Biochemist: The target is 6,7-dimethyl-8-ribityllumazine synthase, an enzyme of riboflavin biosynthesis. Its site is a mostly helical surface, and the design is an 86-residue minibinder.

Target: MDMQKIRIAIVIGKFHRQIAEEMLARVREKAEELDADIAEVVEVPGSYEAPVVVKKLLGRADVDCVAVSGFIEKGETLHGEQMGLVVSKALKKLELQYSKPVGMGIIGPGATEEQALKRLDCGAAAVEAAVKMVEILRKI

Starting binder: MSRSERELDRLKDAILRAGRDERRREELGRELLREAQAALRAAGADEAQLERARRLARFFVENVGIKRQALFAYRILRGMVREAQQ

Backbone model:
Amino acid sequence: MDMQKIRIAIVIGKFHRQIAEEMLARVREKAEELDADIAEVVEVPGSYEAPVVVKKLLGRADVDCVAVSGFIEKGETLHGEQMGLVVSKALKKLELQYSKPVGMGIIGPGATEEQALKRLDCGAAAVEAAVKMVEILRKI
Amino acid sequence: MSRSERELDRLKDAILRAGRDERRREELGRELLREAQAALRAAGADEAQLERARRLARFFVENVGIKRQALFAYRILRGMVREAQQ
């Protein structure tokens, strides 16, 4: 019935450039696999900056959902666990405010490079979750 | 591409070809690390860089079954050597 492709915006934290680029590649592959269109990719300095960008993207009529991909390395912030909670809470609030899914694919806080190398698909998983939630919401 | 980078690539390919021969993979992995660290030391790398190289080489050898992740770790290691020699 609804044949329209799901349009997703991607927010990428740029900390540790090589990992961010590899995660983005996997995000793009997942979107293609799901037959979803990427409306925009926005790079931010780090995961703390994601909520304000996500808010702007959720306000767009041509964006059905957003996925956030990033990596918070151990030692990046003294209060990484608290900041991870703050970012997650802000993103959940925005999701409810706009009635549009926000997938959270952030490795960490407090992750080592070795741990990140094992979770490079984290952003792609967030894309899949966001797209699936759009499908659910369209049916109800 | 430097002689060090070519030798690292040769060892990377040999490690991939060793397949299930864990003894051979570990042996080649030690050679890979020695080559990477020799190049890094010659360029003045500190202990943190030498330890990072060891972690990346170990990750590569231990995770060849997940080829994409392993090769990504290898590319980071090779990039460290390239940058140190520039």
């Amino acid at each position: 019935m609804d044949m329209q492709k799901i349009r997703i915006a991607i927010v990428i934290g740029k900390f540790h450039r090589q990992i961010a680029e590899e995660m983005l590649a996997r995000v793009r592959e997942k979107a293609e696999e799901l037959d979803a269109d990427i409306a925009e990719v926005v790079e931010v300095p780090g995961s703390y900056e994601a909520p304000v960008v996500v808010k702007k993207l959720l306000g767009r009529a041509d964006v059905d959902c957003v996925a956030v991909s990033g990596f918070i390395e151990k030692g990046e912030t003294l209060h990484g666990e608290q900041m991870g909670l703050v970012v997650s809470k802000a993103l959940k609030k925005l999701e409810l405010q706009y009635s549009k899914p926000v997938g959270m694919g952030i490795i960490g806080p407090g992750a080592t490079e070795e741990q990140a190398l094992k979770r490079l698909d984290c952003g792609a998983a967030a894309v899949e979750a966001a797209v699936k939630m759009v499908e659910i919401l369209r049916k109800i | 591409m430097s002689r060090s980078e070519r030798e690292l690539d040769r060892l990377k390919d040999a490690i991939l070809r060793a397949g299930r021969d864990e003894r051979r993979r570990e042996e080649l992995g030690r050679e890979l690390l020695r080559e990477a660290q020799a190049a890094l030391r010659a360029a003045g790398a500190d202990e943190a860089q030498l330890e990072r190289a060891r972690r990346l080489a170990r990750f590569f050898v231990e995770n060849v079954g997940i080829k994409r992740q392993a090769l990504f770790a290898y590319r980071i290691l090779r990039g460290m050597v390239r940058e140190a020699q520039q």

How do they meet?

Structural biologist: Binder helix 3 pairs Arg52 with target Glu113 and lays Phe59 against target Leu117 and Lys118. On helix 4, Arg68 forms salt bridges with target Glu22 and Glu29, Arg75 also reaches Glu22, and Phe72 covers the target's Ile19, Leu117 and Leu120. These structures and all the outcomes are computed predictions, not binding measurements.

Biochemist: What does Gln37Arg do?

Structural biologist: Predicted affinity is essentially unchanged. Neither side chain at this helix 2 position keeps in contact with the target, and the starting design remains the baseline.

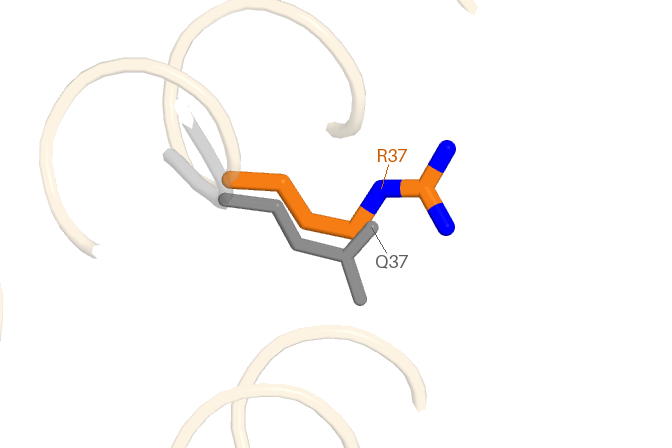
Gln37Arg, with the old side chain gray and the new one orange; target residues, blue when drawn, are too distant here. Dashes in these pictures mark polar contacts in a single prediction; the text counts only contacts that most of the models share.

Biochemist: And Arg52Met?

Structural biologist: Predicted affinity decreases sharply, so the variant is dropped. Neutral methionine cannot replace the salt bridge to target Glu113, and the model no longer places the binder reliably. That charge pair probably anchors helix 3.

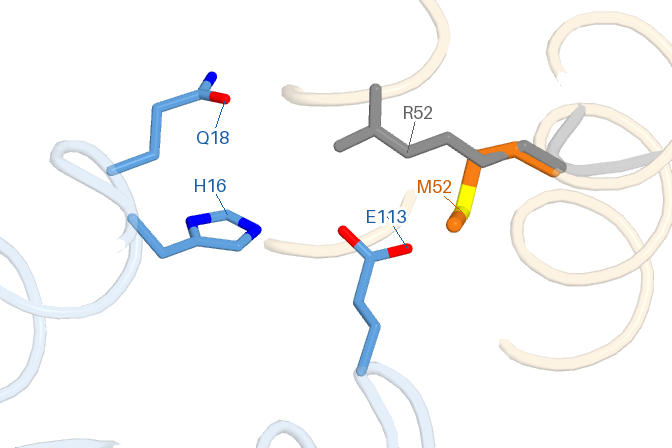
Arg52Met, laid onto the earlier design's pose, with target His16, Gln18 and Glu113.

Biochemist: What about reversing a charge with Arg82Glu?

Structural biologist: The model finds binding about equally likely, so the baseline stays. This helix 4 position has no lasting target contact either way, though binder Glu62 now lies near the similarly charged target Glu114.

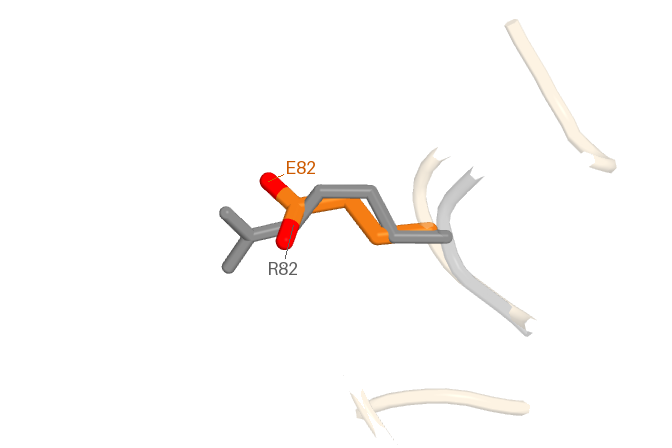
Arg82Glu, with no target residue close enough to draw.

Biochemist: How does Ile66Glu fare?

Structural biologist: Predicted affinity increases, and this becomes the baseline. The position sits in the loop between binder helices 3 and 4. Neither residue steadily touches the target, so the contacts don't explain the gain.

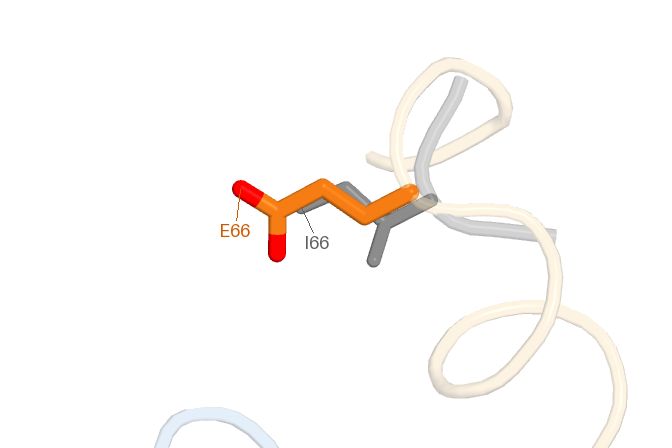
Ile66Glu, with no target residue in drawing range.

Biochemist: And Arg17Ala in the binder?

Structural biologist: Predicted affinity holds level, and the substitution isn't kept. Both arginine and alanine at this helix 1 position stay out of the interface.

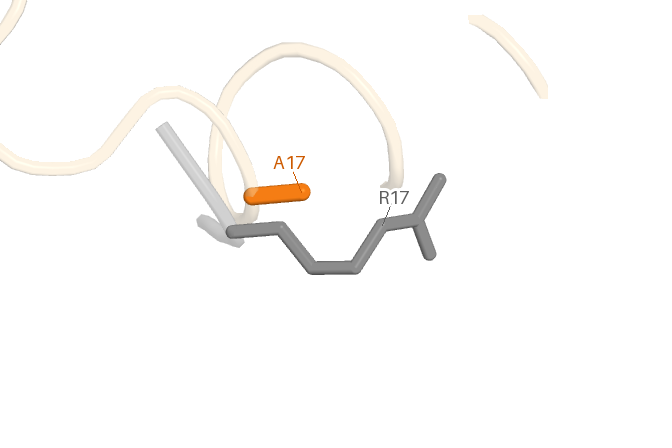
Binder Arg17Ala, with no target residue near enough to show.

Biochemist: What happens with Arg55Ser/Leu56Phe?

Structural biologist: This variant is far less likely to bind, by the model, and is discarded. On helix 3, Arg55 grazes target Glu113, whereas serine grazes Glu114. Leu56 only brushes target Glu113 and Leu117, while phenylalanine presses against both. The ring may crowd the interface, or the acidic patch may miss the positive charge; the pair doesn't separate these effects.

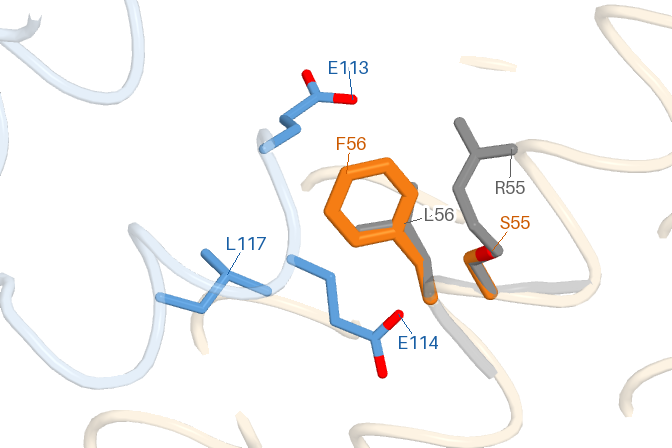
Arg55Ser/Leu56Phe with target Glu113, Glu114 and Leu117.

Biochemist: What about Phe72Thr?

Structural biologist: Predicted affinity increases greatly, giving a new baseline. Threonine keeps the ring's contacts with target Ile19, Leu117 and Leu120 but gives up Gln18 and Glu22. Meanwhile, binder Gln69 settles against target Leu117, and binder Ile76 against target Ile19. A compact, branched side chain plausibly lets helix 4 sit better on this hydrophobic patch.

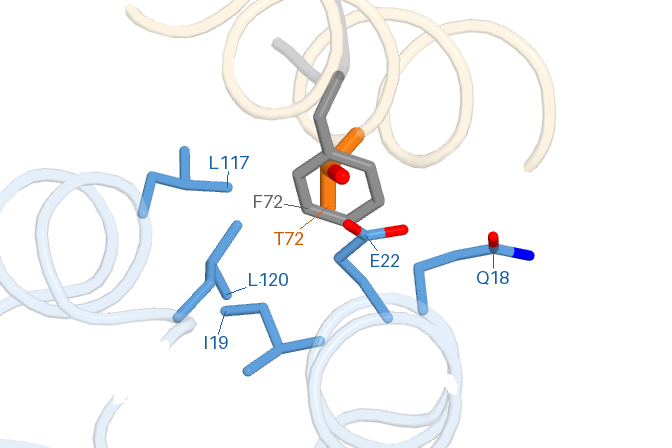
Phe72Thr with target Gln18, Ile19, Glu22, Leu117 and Leu120.

Biochemist: And Asn63Gln/Gln69Lys?

Structural biologist: Binding becomes less likely in the model, so neither is kept. Position 63 on helix 3 loses its light touch on target Lys118. Position 69 on helix 4 shifts from target Leu117 to Lys118, and the baseline's salt bridge from binder Arg55 to target Glu114 disappears. Lysine beside lysine may be unfavorable, but either substitution could be responsible.

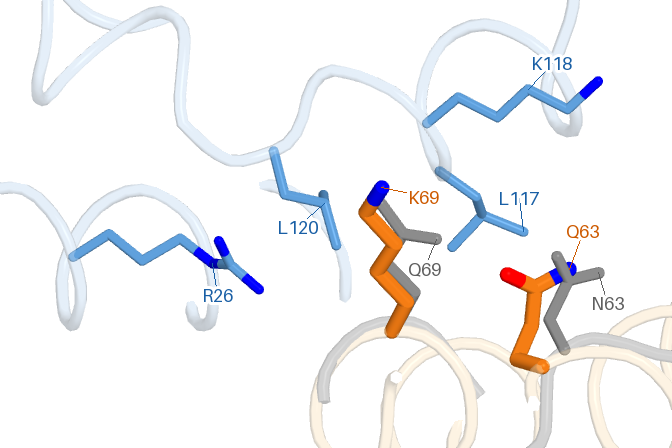
Asn63Gln/Gln69Lys with target Arg26, Leu117, Lys118 and Leu120.

Biochemist: How about Arg52Pro/Gln69Val?

Structural biologist: There is a large decrease in predicted affinity, and the baseline stands. Arg52 had paired with target Glu113 and Gln69 had rested on Leu117; now no dependable arrangement emerges. Proline removes the charge and tends to break helices, a plausible cause, although valine may contribute.

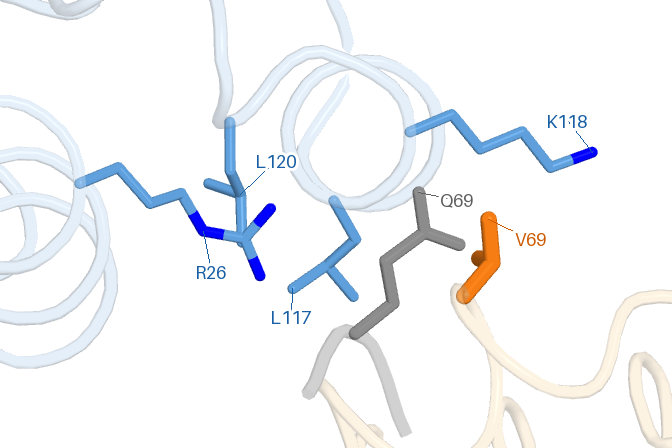
Gln69Val with target Arg26, Leu117, Lys118 and Leu120.

Biochemist: What does Asp46Ser do?

Structural biologist: It makes little difference to predicted affinity and isn't adopted. This binder loop position has no stable target contact before or after. Elsewhere, binder Arg75 regains its salt bridge to target Glu22, without evident benefit.

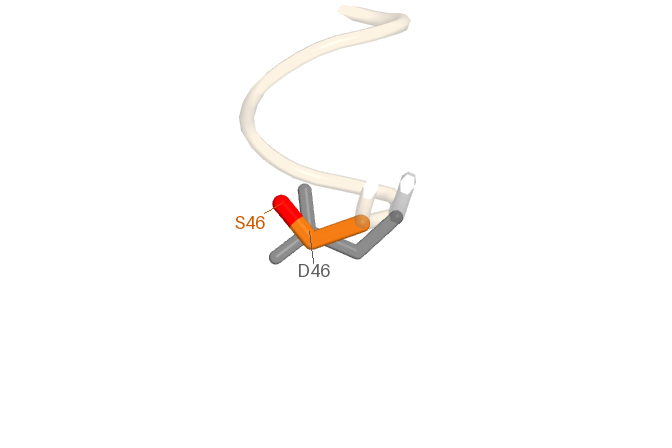
Asp46Ser, with no target residue close enough to draw.

Biochemist: And Arg55Tyr/Arg68Asp?

Structural biologist: The model makes binding much less likely, so both arginines stay. In the baseline, Arg55 pairs with target Glu114, and Arg68 with Glu22 and Glu29 despite the nearby target Arg26. The variant's placement is uncertain. Aspartate would probably repel those glutamates, but its effect isn't separated from tyrosine's.

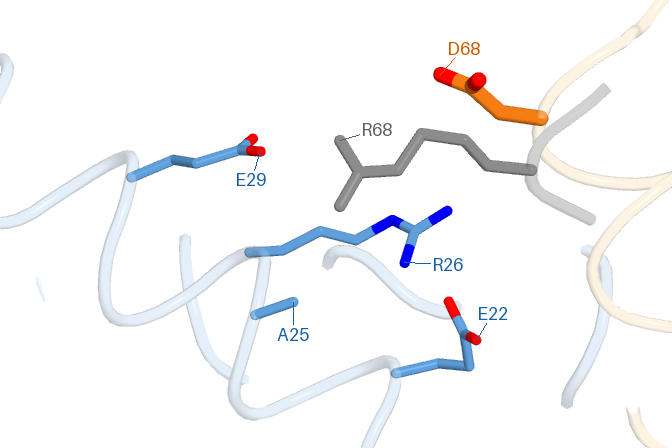
Arg68Asp with target Glu22, Ala25, Arg26 and Glu29.

Biochemist: What comes of Phe59Met?

Structural biologist: Predicted affinity decreases, and phenylalanine stays. Both side chains reach from helix 3 to target Glu114, Leu117 and Lys118. Binder Ile76 gains contact with Leu117, but binder Arg55 loses its bridge to Glu114. The rigid, flat ring may support this surface better than a flexible chain.

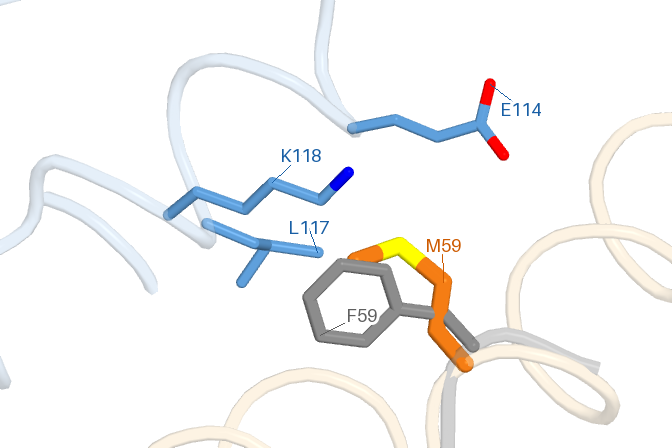
Phe59Met with target Glu114, Leu117 and Lys118.

Biochemist: And Leu56Glu/Glu83Pro?

Structural biologist: Predicted affinity falls steeply, and the variant is set aside. Leu56 lightly touches target Glu113 and Leu117, and Glu83 skims target Arg17, but the substituted binder finds no convincing position. Glutamate could repel Glu113, and proline could disturb the end of helix 4; either or both may matter.

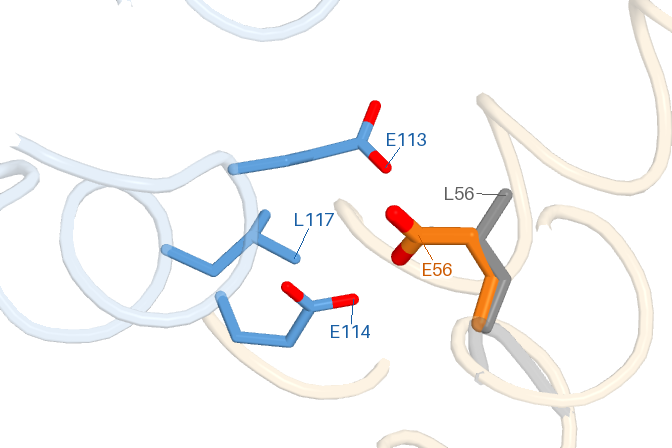
Leu56Glu, laid onto the earlier design's pose, with target Glu113, Glu114 and Leu117.

Biochemist: What about Arg55Met?

Structural biologist: Modelled affinity is about the same, so the baseline holds. Methionine lies against target Glu113 and Glu114, while binder Arg58 takes over the salt bridge to Glu114. Binder Gln69 also hydrogen-bonds to the backbone of target Leu117, and binder Ala73 packs against that leucine. Arg55 thus seems replaceable, perhaps because a neighbor can supply the charge.

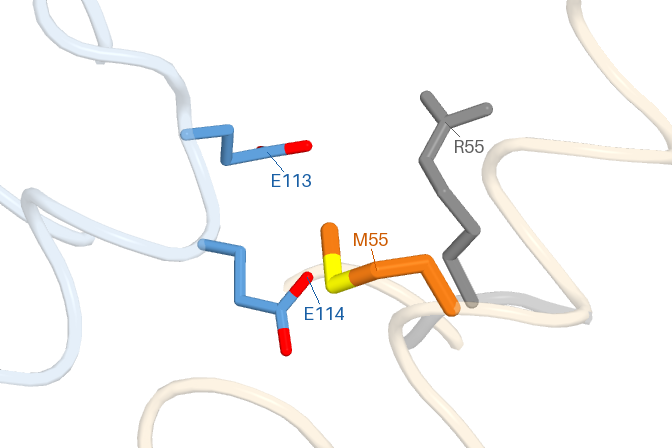
Arg55Met with target Glu113 and Glu114.

Biochemist: How does Asn63Tyr/Ile76Thr do?

Structural biologist: It is about as likely to bind, by the model, and isn't carried forward. Tyrosine turns a glancing contact with target Lys118 into packing and a hydrogen bond. Position 76 on helix 4 trades target Gln18 and Ile19 for His16. Among other shifts, binder Gln69 swaps packing on target Leu117 for a backbone hydrogen bond. Gains and losses may cancel.

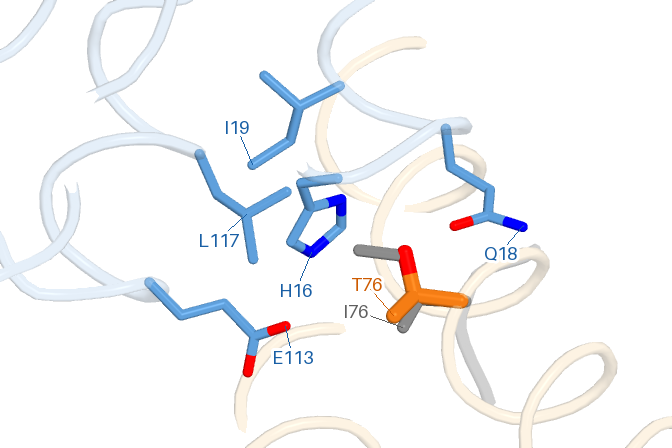
Ile76Thr with target His16, Gln18, Ile19, Glu113 and Leu117.

Biochemist: And Ile76Ser/Arg82Glu?

Structural biologist: Predicted affinity increases, and both enter the baseline. Where isoleucine rested on target Gln18 and Ile19, serine only brushes Gln18 and Glu113; Glu82 just reaches target Arg17. Binder Arg52 adds a hydrogen bond to target His16, while binder Leu56 and Ala73 pack against target Glu113 and Leu117, respectively. The smaller serine may make room for them. Arg82Glu alone was neutral, but on an earlier baseline, so the credit remains uncertain.

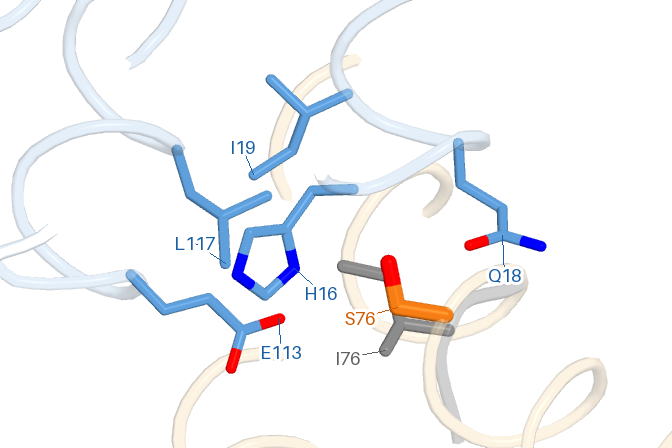
Ile76Ser with target His16, Gln18, Ile19, Glu113 and Leu117.

Biochemist: What does Leu56His do?

Structural biologist: Predicted affinity decreases greatly, so leucine stays. Both residues pack against target Glu113, and binder Arg52 now does too, so the contacts alone don't explain the loss. A rigid, polar ring may fit this space poorly.

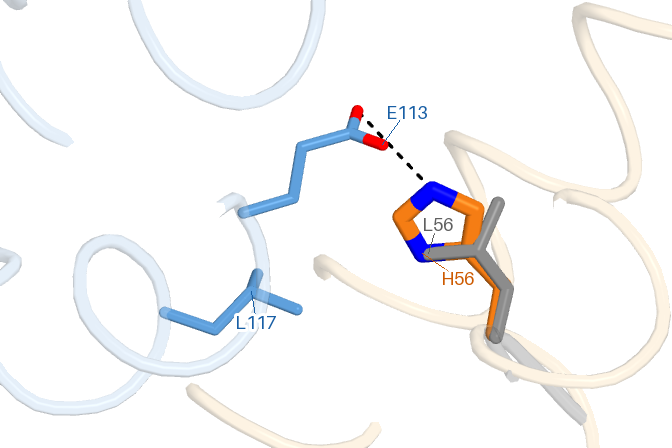
Leu56His with target Glu113 and Leu117.

Biochemist: Which design comes out best overall?

Structural biologist: The one carrying Ile66Glu/Phe72Thr/Ile76Ser/Arg82Glu. Its predicted affinity is far above the start's, and its interface is modelled with confidence.

Final binder: MSRSERELDRLKDAILRAGRDERRREELGRELLREAQAALRAAGADEAQLERARRLARFFVENVGEKRQALTAYRSLRGMVEEAQQ

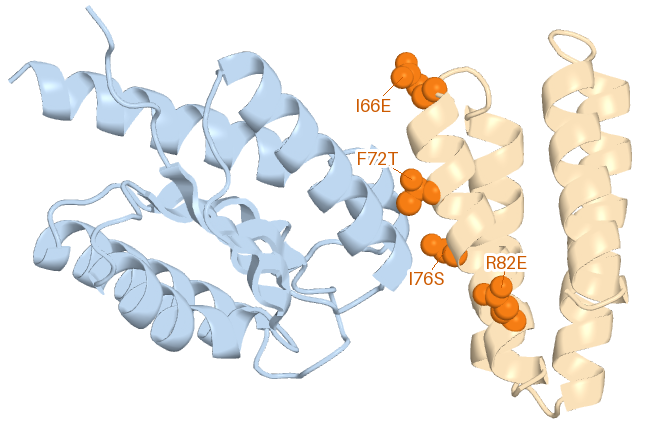
The final complex, with the target pale blue, the binder pale orange and side chains that differ from the start as orange spheres.

Biochemist: So what does this target want from a binder?

Structural biologist: The predictions favor positive charges facing its glutamates: binder Arg52 at target Glu113, and probably Arg68 at Glu22 and Glu29, supported by Arg75 at Glu22. Binder position 55, facing target Glu114, accepts arginine or methionine.

Around target Leu117, they favor an aromatic ring at binder position 59, leucine at 56 and compact threonine at 72, with Gln69 and Ala73 alongside. Serine at 76 is favored together with Glu82, and loop Glu66 helps for reasons the contacts don't reveal.

They argue against removing Arg52, exchanging Phe59 for methionine or putting histidine at 56. With less certainty, since these came in pairs, they also discourage phenylalanine at 56, acids at 56 or 68, lysine at 69 and proline within the contacting helices.